User: What is the target, and where does the nanobody sit on it?

Model: It is a bacterial protein with a rubrerythrin diiron-binding domain. The modelled site is a largely helical surface that mixes acidic and nonpolar side chains.

User: Here are the sequences, numbered sequentially rather than by an antibody scheme.

Target: MKLCTASETISFIRGLEEKAAAFYESLAGRFPAKKDIFLGFANENVKYVKQVRMAYQSVITDAIEGCFAFDLNPDDFAFETDLPPDASLAQAAAKALEVEDAILSCYSKGAEQSGALLADVPRNFKMIVKKRQNRLEVLRSMK

Starting nanobody: QVQLQESGGGLVQPGGSLRLSCAASGTSFFSGSPGWYRQAPGKERELVASIFRYAGTIYAESVEGRFTISRDNVKNTLYLQMNSLKPEDTAMYYCRDRSPSSWGQGTQVTVSS

Co-folded model of the target and the binder:
């Protein structure tokens, strides 16, 4: 099933962000030495969900709901968060990078598709992609 | 479902080089984070390298600086260039596609003098 409307797309992105936040919360429990880092990432996801919702709400009164601005396949951005019980920090970080890559792919493709009809939305998607780069560096450094 | 076929393994002397290939066939080739894994006899399968679309690349510490992962999206092929090979690199090498999680049949790399 393709995601075609802004409402469908934003709800899907919220789901991805919430699933990733739950994953980071679980990592915080598994790796106490990195607890504050992982909880910080989860909190950032919550902030990104709010940012996307606010950008969408700023344009919804212009009768954009019926526009088929998007053409996204949810399966292209699916990810799993399962880890073995004995997974190392390095293995958890590699899984986190898989999760982040899926989410970045969704924001990037969504920004490409959401043109002039949803100006604040693509701007916010691109900003989230840029802000998210720091956590990638942190994750790549975990050994 | 993606089907994966590794090739390019073989016997090589320490210090030598090999280039592994993994040809992907089937439906979509945009699944997230394809990578190379290896398994030596009696050991657990371990990550060697992954290449992400947006999140960069990662390498196992033991191979960083010597191995290079790359992909050709037109040919749907994943590569691993292995330079400065050491006896401890001896293993069966597998490629993997994260979504769906699938594995190739493996290609043997043996580094021996």
């Amino acid at each position: 099933m393709k995601l075609c409307t802004a409402s469908e797309t934003i709800s899907f992105i919220r789901g991805l962000e919430e699933k990733a936040a739950a994953f980071y919360e679980s990592l915080a429990g598994r790796f106490p030495a990195k607890k504050d880092i992982f909880l910080g990432f989860a909190n950032e996801n919550v902030k990104y969900v709010k940012q996307v919702r606010m950008a969408y709400q700023s344009v919804i009164t212009d009768a954009i709901e019926g526009c088929f601005a998007f053409d996204l396949n949810p399966d292209d951005f699916a990810f799993e968060t399962d880890l073995p019980p004995d997974a190392s920090l390095a293995q958890a970080a590699a899984k986190a990078l898989e999760v982040e890559d899926a989410i970045l792919s969704c924001y990037s493709k969504g920004a490409e598709q959401s043109g002039a009809l949803l100006a604040d939305v693509p701007r916010n998607f691109k900003m989230i992609v840029k802000k998210r780069q720091n956590r990638l560096e942190v994750l790549r450094s975990m050994k | 479902q993606v089907q994966l076929q590794e090739s390019g393994g073989g016997l090589v002397q320490p210090g030598g080089s090999l280039r592994l290939s993994c040809a992907a066939s089937g439906t979509s080739f945009f699944s997230g984070s394809p990578g190379w894994y290896r398994q030596a006899p009696g050991k657990e399968r371990e990550l060697v390298a992954s290449i992400f679309r947006y999140a960069g690349t990662i390498y196992a510490e033991s191979v960083e600086g010597r191995f290079t992962i790359s992909r050709d999206n037109v040919k749907n092929t994943l590569y691993l260039q292995m330079n400065s090979l050491k006896p401890e690199d001896t293993a069966m090498y597998y490629c993997r596609d994260r979504s769906p999680s699938s594995w190739g049949q493996g290609t043997q790399v043996t580094v021996s003098s």

How do they meet?

Model: Mainly through the binder's CDR2 loop, whose backbone hydrogen-bonds to target Asp101 and Arg140. All structures and outcomes here are computed, with no experimental confirmation. Each mutant is compared with the parent sequence, the best design so far.

User: What does asparagine in place of the binder's Tyr54 do?

Model: Predicted affinity is much lower. The tyrosine lies against target Leu104, Ser105 and Ser108, and the mutant has no reliable placement. Asparagine may be too small and polar to cover that patch.

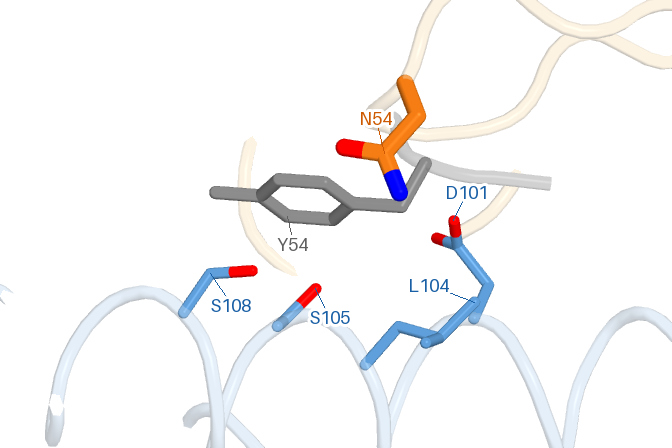
Asparagine in place of Tyr54, overlaid on the parent's pose near target Asp101 and Leu104, with the old side chain gray, the new orange and target residues blue. Each close-up shows one of several predicted models, with close polar atoms joined by dashes; the text goes by what most predictions agree on, which may be fewer bonds.

User: And isoleucine in place of Ser28, with asparagine in place of Gly32?

Model: Predicted affinity is essentially unchanged, so the parent sequence stays. CDR1 position 28 makes no steady contact either way. Asn32 and binder Ser99 gain hydrogen bonds to the backbone of target Asp76 and Asp75 respectively, without evident benefit.

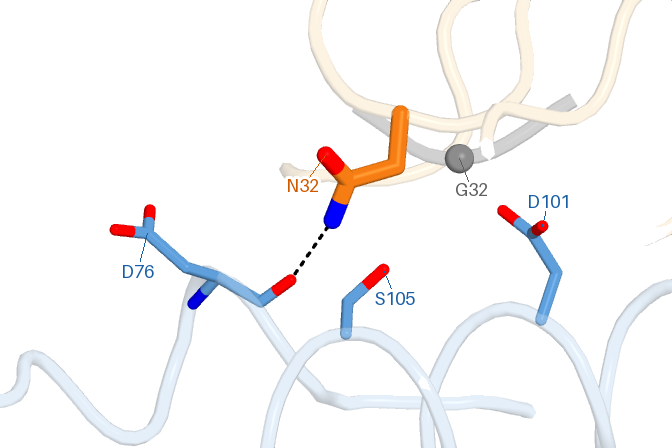
Asparagine in place of Gly32, with target Asp76, Asp101 and Ser105.

User: What about phenylalanine in place of both Tyr54 and Gly56?

Model: The pair is computed to be unfavorable, and the pose becomes uncertain. Gly56 only grazes target Arg140, and a ring there might crowd the loop, but neither substitution is isolated.

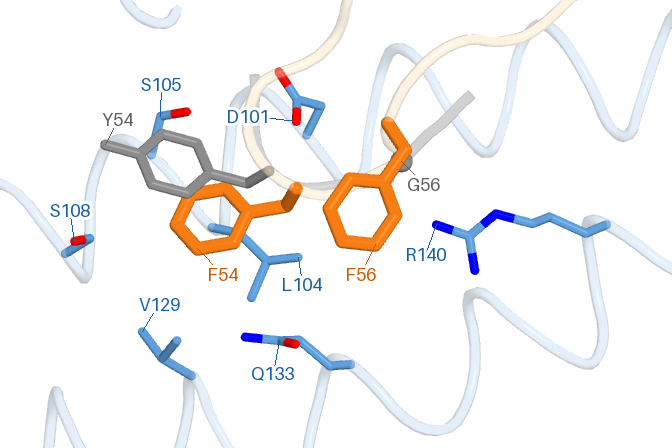
Phenylalanine in place of Tyr54 and Gly56, near target Leu104 and Arg140.

User: Tryptophan in place of Tyr54, asparagine in place of Gly56 and histidine in place of Arg98?

Model: This mutant is predicted to weaken binding greatly. It alters both CDR2 and the CDR3 residue resting on target Glu98. With no dependable pose, the cause is unclear.

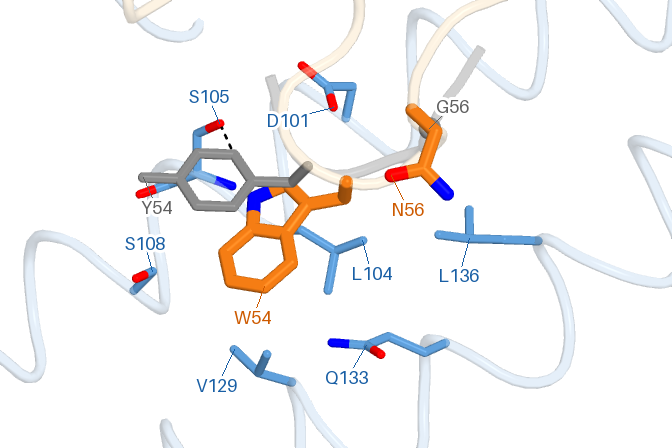
Tryptophan in place of Tyr54 and asparagine in place of Gly56, near target Leu104 and Leu136.

User: Valine in place of Gly56, tyrosine in place of Arg96 and lysine in place of Arg98?

Model: Predicted affinity is far lower, and the placement is unresolved. Binder Arg96 has no steady contact to lose. Every mutant replacing Gly56 has fared poorly, so the loop may need glycine's flexibility, though other substitutions always accompany it.

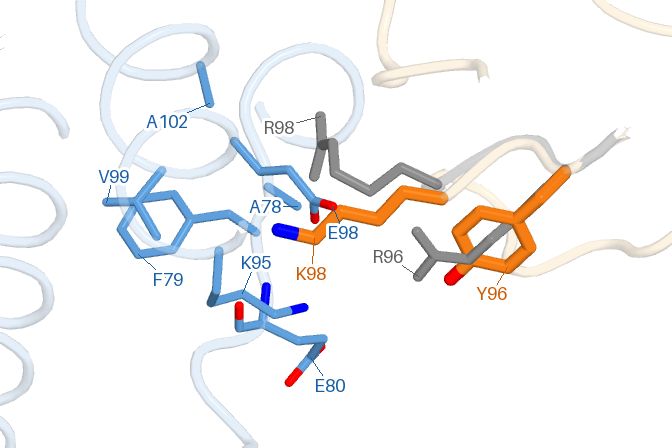
Lysine in place of Arg98 and tyrosine in place of Arg96, overlaid on the parent's pose near target Glu80 and Glu98.

User: Tryptophan in place of Ala55, with histidine in place of Arg96?

Model: These are predicted to weaken binding. Ala55 nestles against target Asp101 and Leu136, where tryptophan may not fit, but the mutant's pose is too uncertain to tell.

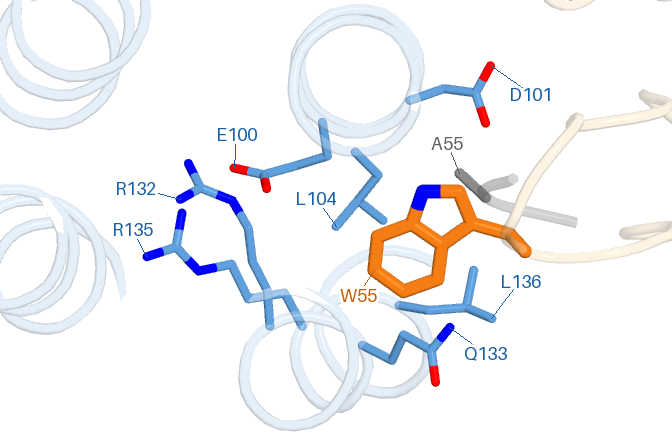
Tryptophan in place of Ala55, with target Asp101 and Leu136.

User: Proline in place of Arg53, with leucine in place of Ile58?

Model: Predicted affinity is higher, and this becomes the parent sequence. Position 53 loses its backbone hydrogen bond to target Asp101, while Leu58 keeps target Leu97 but leaves Ala94 and Arg140. Binder Arg98 gains a hydrogen bond to the target's Asp76 backbone. Proline may stiffen CDR2 helpfully, though the credit cannot be divided.

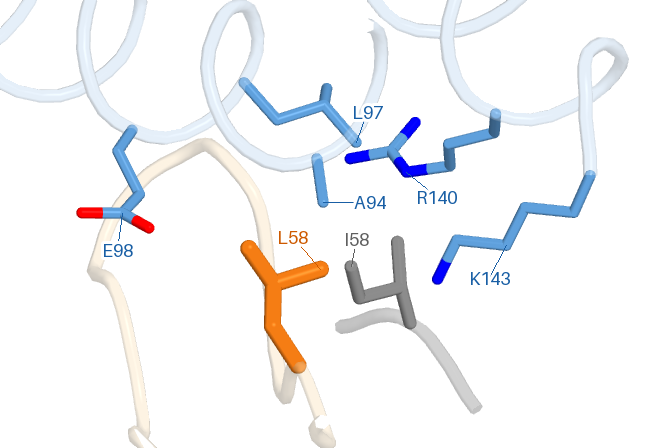
Leucine in place of Ile58, with target Ala94, Leu97 and Arg140.

User: Arginine in place of Phe52, serine in place of Tyr54 and tyrosine in place of Arg98?

Model: The combination is computed to be strongly unfavorable, with no trustworthy pose. It removes the rings lying on target Glu98 and Leu104, plus the salt bridge binder Arg98 now makes with target Asp101.

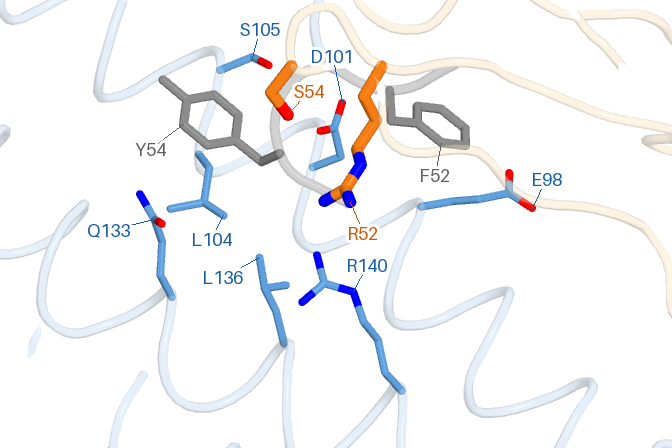
Serine in place of Tyr54 and arginine in place of Phe52, overlaid on the parent's pose near target Glu98 and Leu104.

User: Asparagine in place of Gly32, leucine in place of Phe52 and glycine in place of Ser101?

Model: Together they are predicted to strengthen binding, and all carry forward. Leu52 keeps the ring's contacts with target Glu98 and Asp101 and adds Leu97, a natural nonpolar partner. Asn32 only brushes target Asp76, and Gly101 makes no steady contact. Elsewhere, binder Leu58, Arg98 and Pro100 gain contacts, so the benefit may be spread out.

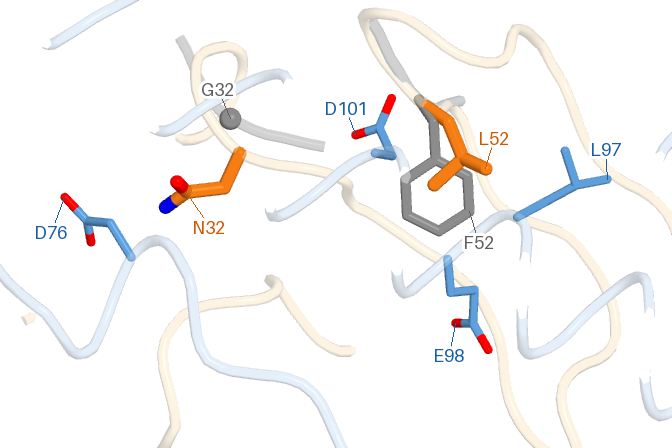
Leucine in place of Phe52 and asparagine in place of Gly32, with target Asp76, Leu97 and Glu98.

User: Valine in place of Ala55?

Model: This substitution is computed to be favorable and joins the parent sequence. Valine keeps the backbone hydrogen bonds to target Asp101 and Arg140 and the contacts with Leu97 and Leu136, and also presses against Asp101. Its extra methyl groups probably fill the space better.

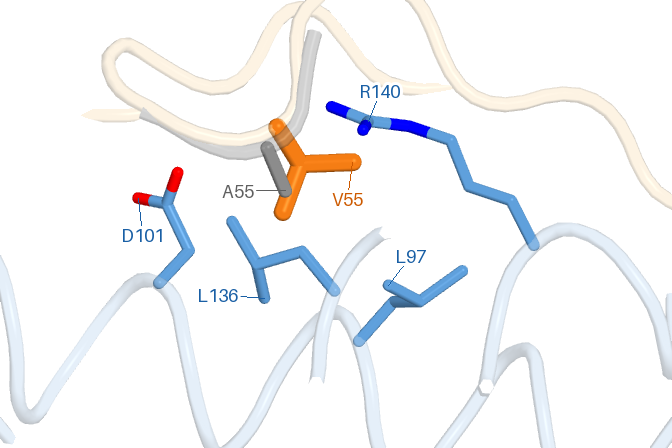
Valine in place of Ala55, with target Leu97, Asp101, Leu136 and Arg140.

User: Glycine in place of Ser31, phenylalanine in place of Tyr54 and leucine in place of Pro100?

Model: Predicted affinity is higher, giving a new parent sequence. Phe54 loses the hydrogen bond to target Ser108 but reaches Val129 and Gln133, suggesting the hydroxyl is dispensable. Leu100 gives up proline's contacts with target Asp75 and Ala78, and position 31 remains out of steady contact.

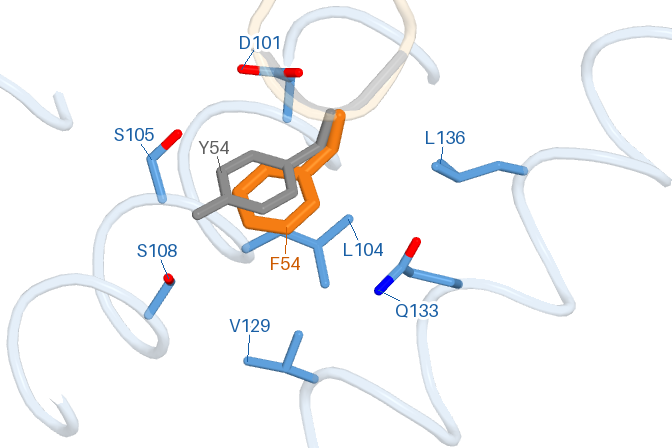
Phenylalanine in place of Tyr54, with target Leu104, Ser108, Val129 and Gln133.

User: Glycine in place of Ser33, alanine in place of Pro34 and arginine in place of Phe54?

Model: The set is predicted to strengthen binding and is kept. Arg54 retains target Asp101, Leu104 and Ser105 but loses the ring's other contacts, and its charge may suit the acidic surroundings. Positions 33 and 34 make no steady contact but may reshape CDR1, since Asn32 now hydrogen-bonds to target Asp76. Binder Arg98 loses its hydrogen bonds to target Asp76 and Ser105.

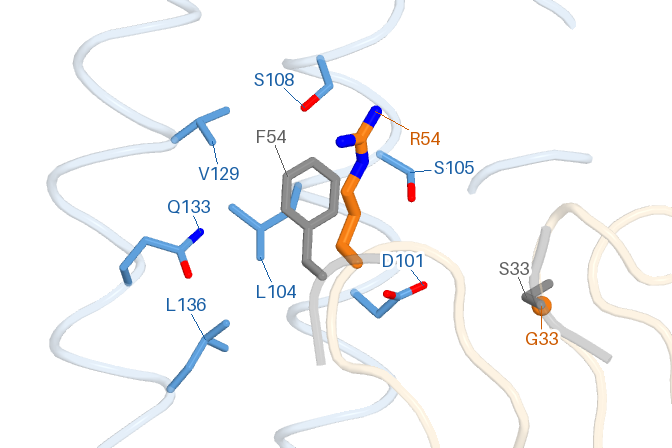
Arginine in place of Phe54 and glycine in place of Ser33, with target Asp101, Leu104 and Ser105.

User: Threonine in place of Ser50, glutamine in place of Pro53 and asparagine in place of Tyr59?

Model: Predicted affinity is much lower. Gln53 gains hydrogen bonds to target Asp101 and Ser105, positions 50 and 59 keep their contacts, and binder Ser99 no longer rests against target Asp76. These changes hardly explain so large a drop.

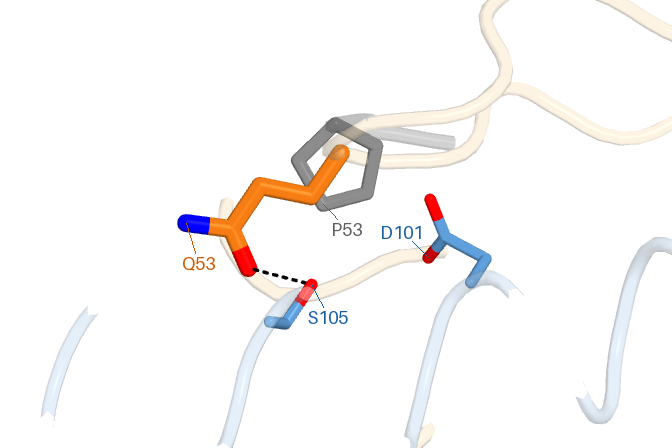
Glutamine in place of Pro53, with target Asp101 and Ser105.

User: Isoleucine in place of Leu52, with aspartate in place of Tyr59?

Model: This pair is computed to be highly unfavorable, leaving the pose in doubt. Isoleucine branches nearer the backbone and may fit poorly against target Glu98 and Asp101. Tyr59 bonds to target Lys143 through the backbone, so aspartate's effect is unclear.

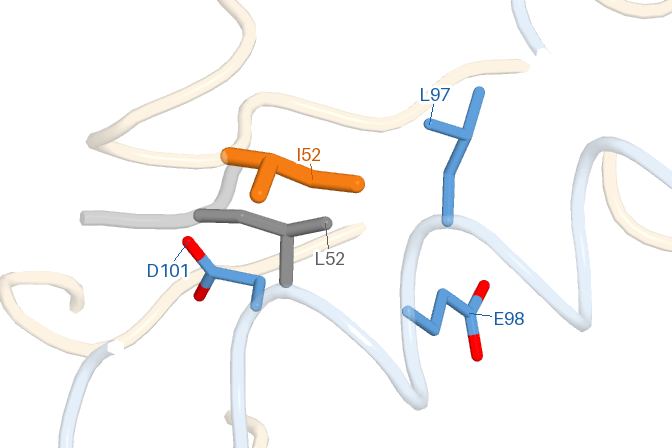
Isoleucine in place of Leu52, with target Leu97, Glu98 and Asp101.

User: Isoleucine in place of Leu52, tyrosine in place of Arg54 and lysine in place of Ser99?

Model: They are predicted to weaken binding sharply, and no clear pose emerges. Tyrosine served at 54 earlier, so suspicion falls more on isoleucine or on losing Ser99's hydrogen bond to target Asp76.

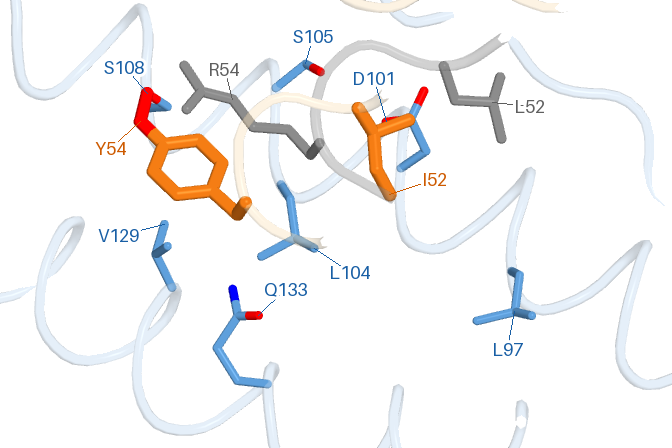
Tyrosine in place of Arg54 and isoleucine in place of Leu52, near target Leu97, Asp101 and Leu104.

User: Leucine in place of Pro53, histidine in place of Tyr59 and threonine in place of Arg98?

Model: Predicted affinity is far lower, with no settled placement. Binder Arg98 spans target Asp76, Phe77, Ala78 and Ala102 and forms a salt bridge with Asp101. Threonine lacks that reach and charge, though the other substitutions may contribute.

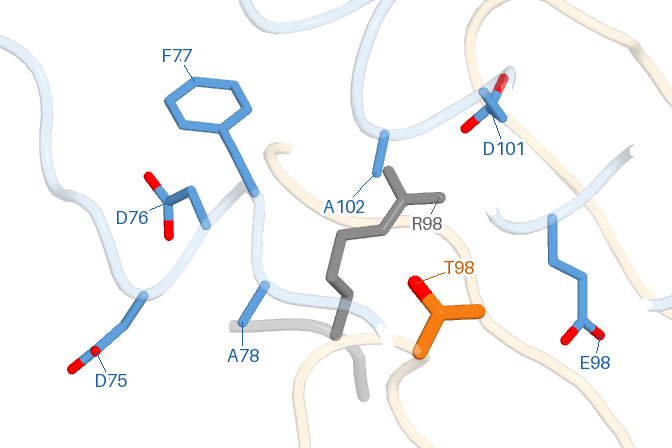
Threonine in place of Arg98, with target Asp76, Phe77 and Asp101.

User: Glutamine in place of Arg54, methionine in place of Leu58 and proline in place of Ser99?

Model: The mutant is computed to be very unfavorable. Gln54 and Met58 keep their predecessors' contacts, but a positive charge goes. Pro99 touches target Asp76 without serine's hydrogen bond, and binder Arg98 slips off target Asp76 and Phe77. Any of these losses could matter.

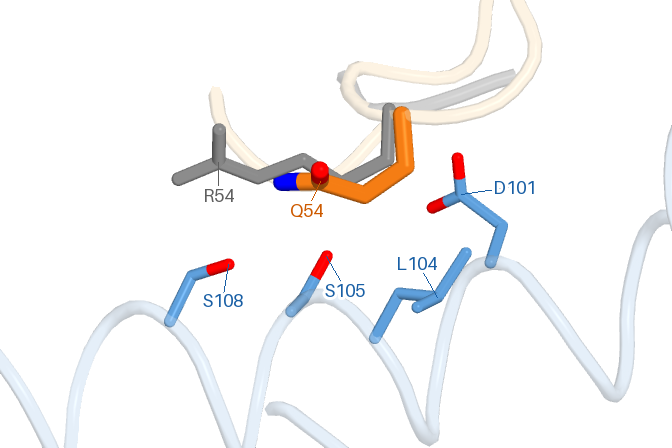
Glutamine in place of Arg54, with target Asp101, Leu104 and Ser105.

User: Isoleucine in place of Asn32, asparagine in place of Ser50 and glycine in place of Leu58?

Model: These are predicted to weaken binding greatly. Glycine abandons target Leu97 and Lys143, and binder Tyr59 loses its bond to Lys143. Binder positions 32 and 99 both stop hydrogen-bonding to target Asp76, while position 50 still only skims Glu98. Both flanks of the interface appear to loosen.

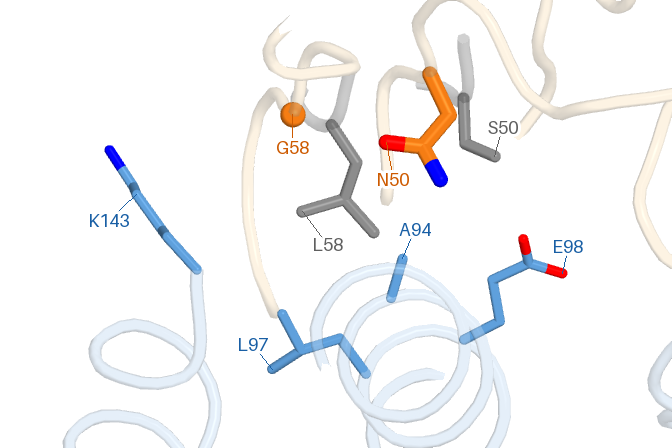
Glycine in place of Leu58 and asparagine in place of Ser50, with target Leu97, Glu98 and Lys143.

User: Which design is best overall?

Model: The mutant that introduced Gly33, Ala34 and Arg54. Its modelled interface is confident, and its predicted affinity is far higher than the starting nanobody's.

Final nanobody: QVQLQESGGGLVQPGGSLRLSCAASGTSFFGNGAGWYRQAPGKERELVASILPRVGTLYAESVEGRFTISRDNVKNTLYLQMNSLKPEDTAMYYCRDRSLGSWGQGTQVTVSS

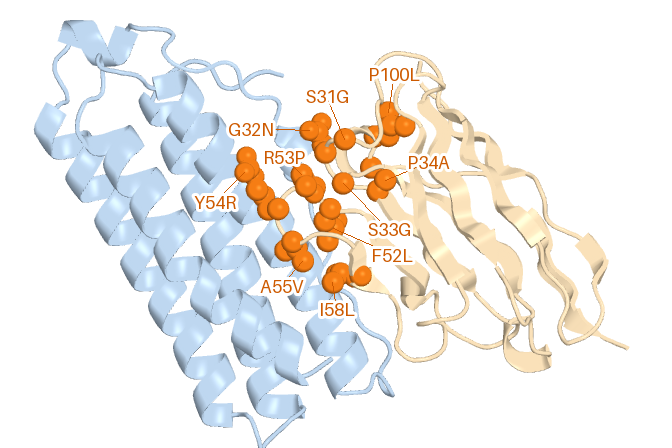
The final complex, with the target pale blue, the binder pale orange and side chains that differ from the start as orange spheres.

User: What does this target want from a binder?

Model: The predictions favor a CDR2 whose backbone at 54 and 55 hydrogen-bonds to target Asp101, with 55 also bonding to Arg140. Around it they favor leucine at 52 and 58, proline at 53, valine at 55 and a large side chain at 54, arginine or an aromatic ring, over target Leu104.

The acidic surface suits positive charges and hydrogen-bond donors. Binder Arg98 pairs with target Asp101, Arg96 with Glu80, and Asn32 and Ser99 with Asp76. In the framework, Tyr37 and Glu46 hydrogen-bond to target Glu98 and Gln91.

The predictions argue against asparagine at 54. More tentatively, since these changes came in combinations, they disfavor isoleucine at 52, tryptophan at 55, glycine at 58 and replacing Gly56, Tyr59, Arg98 or Ser99.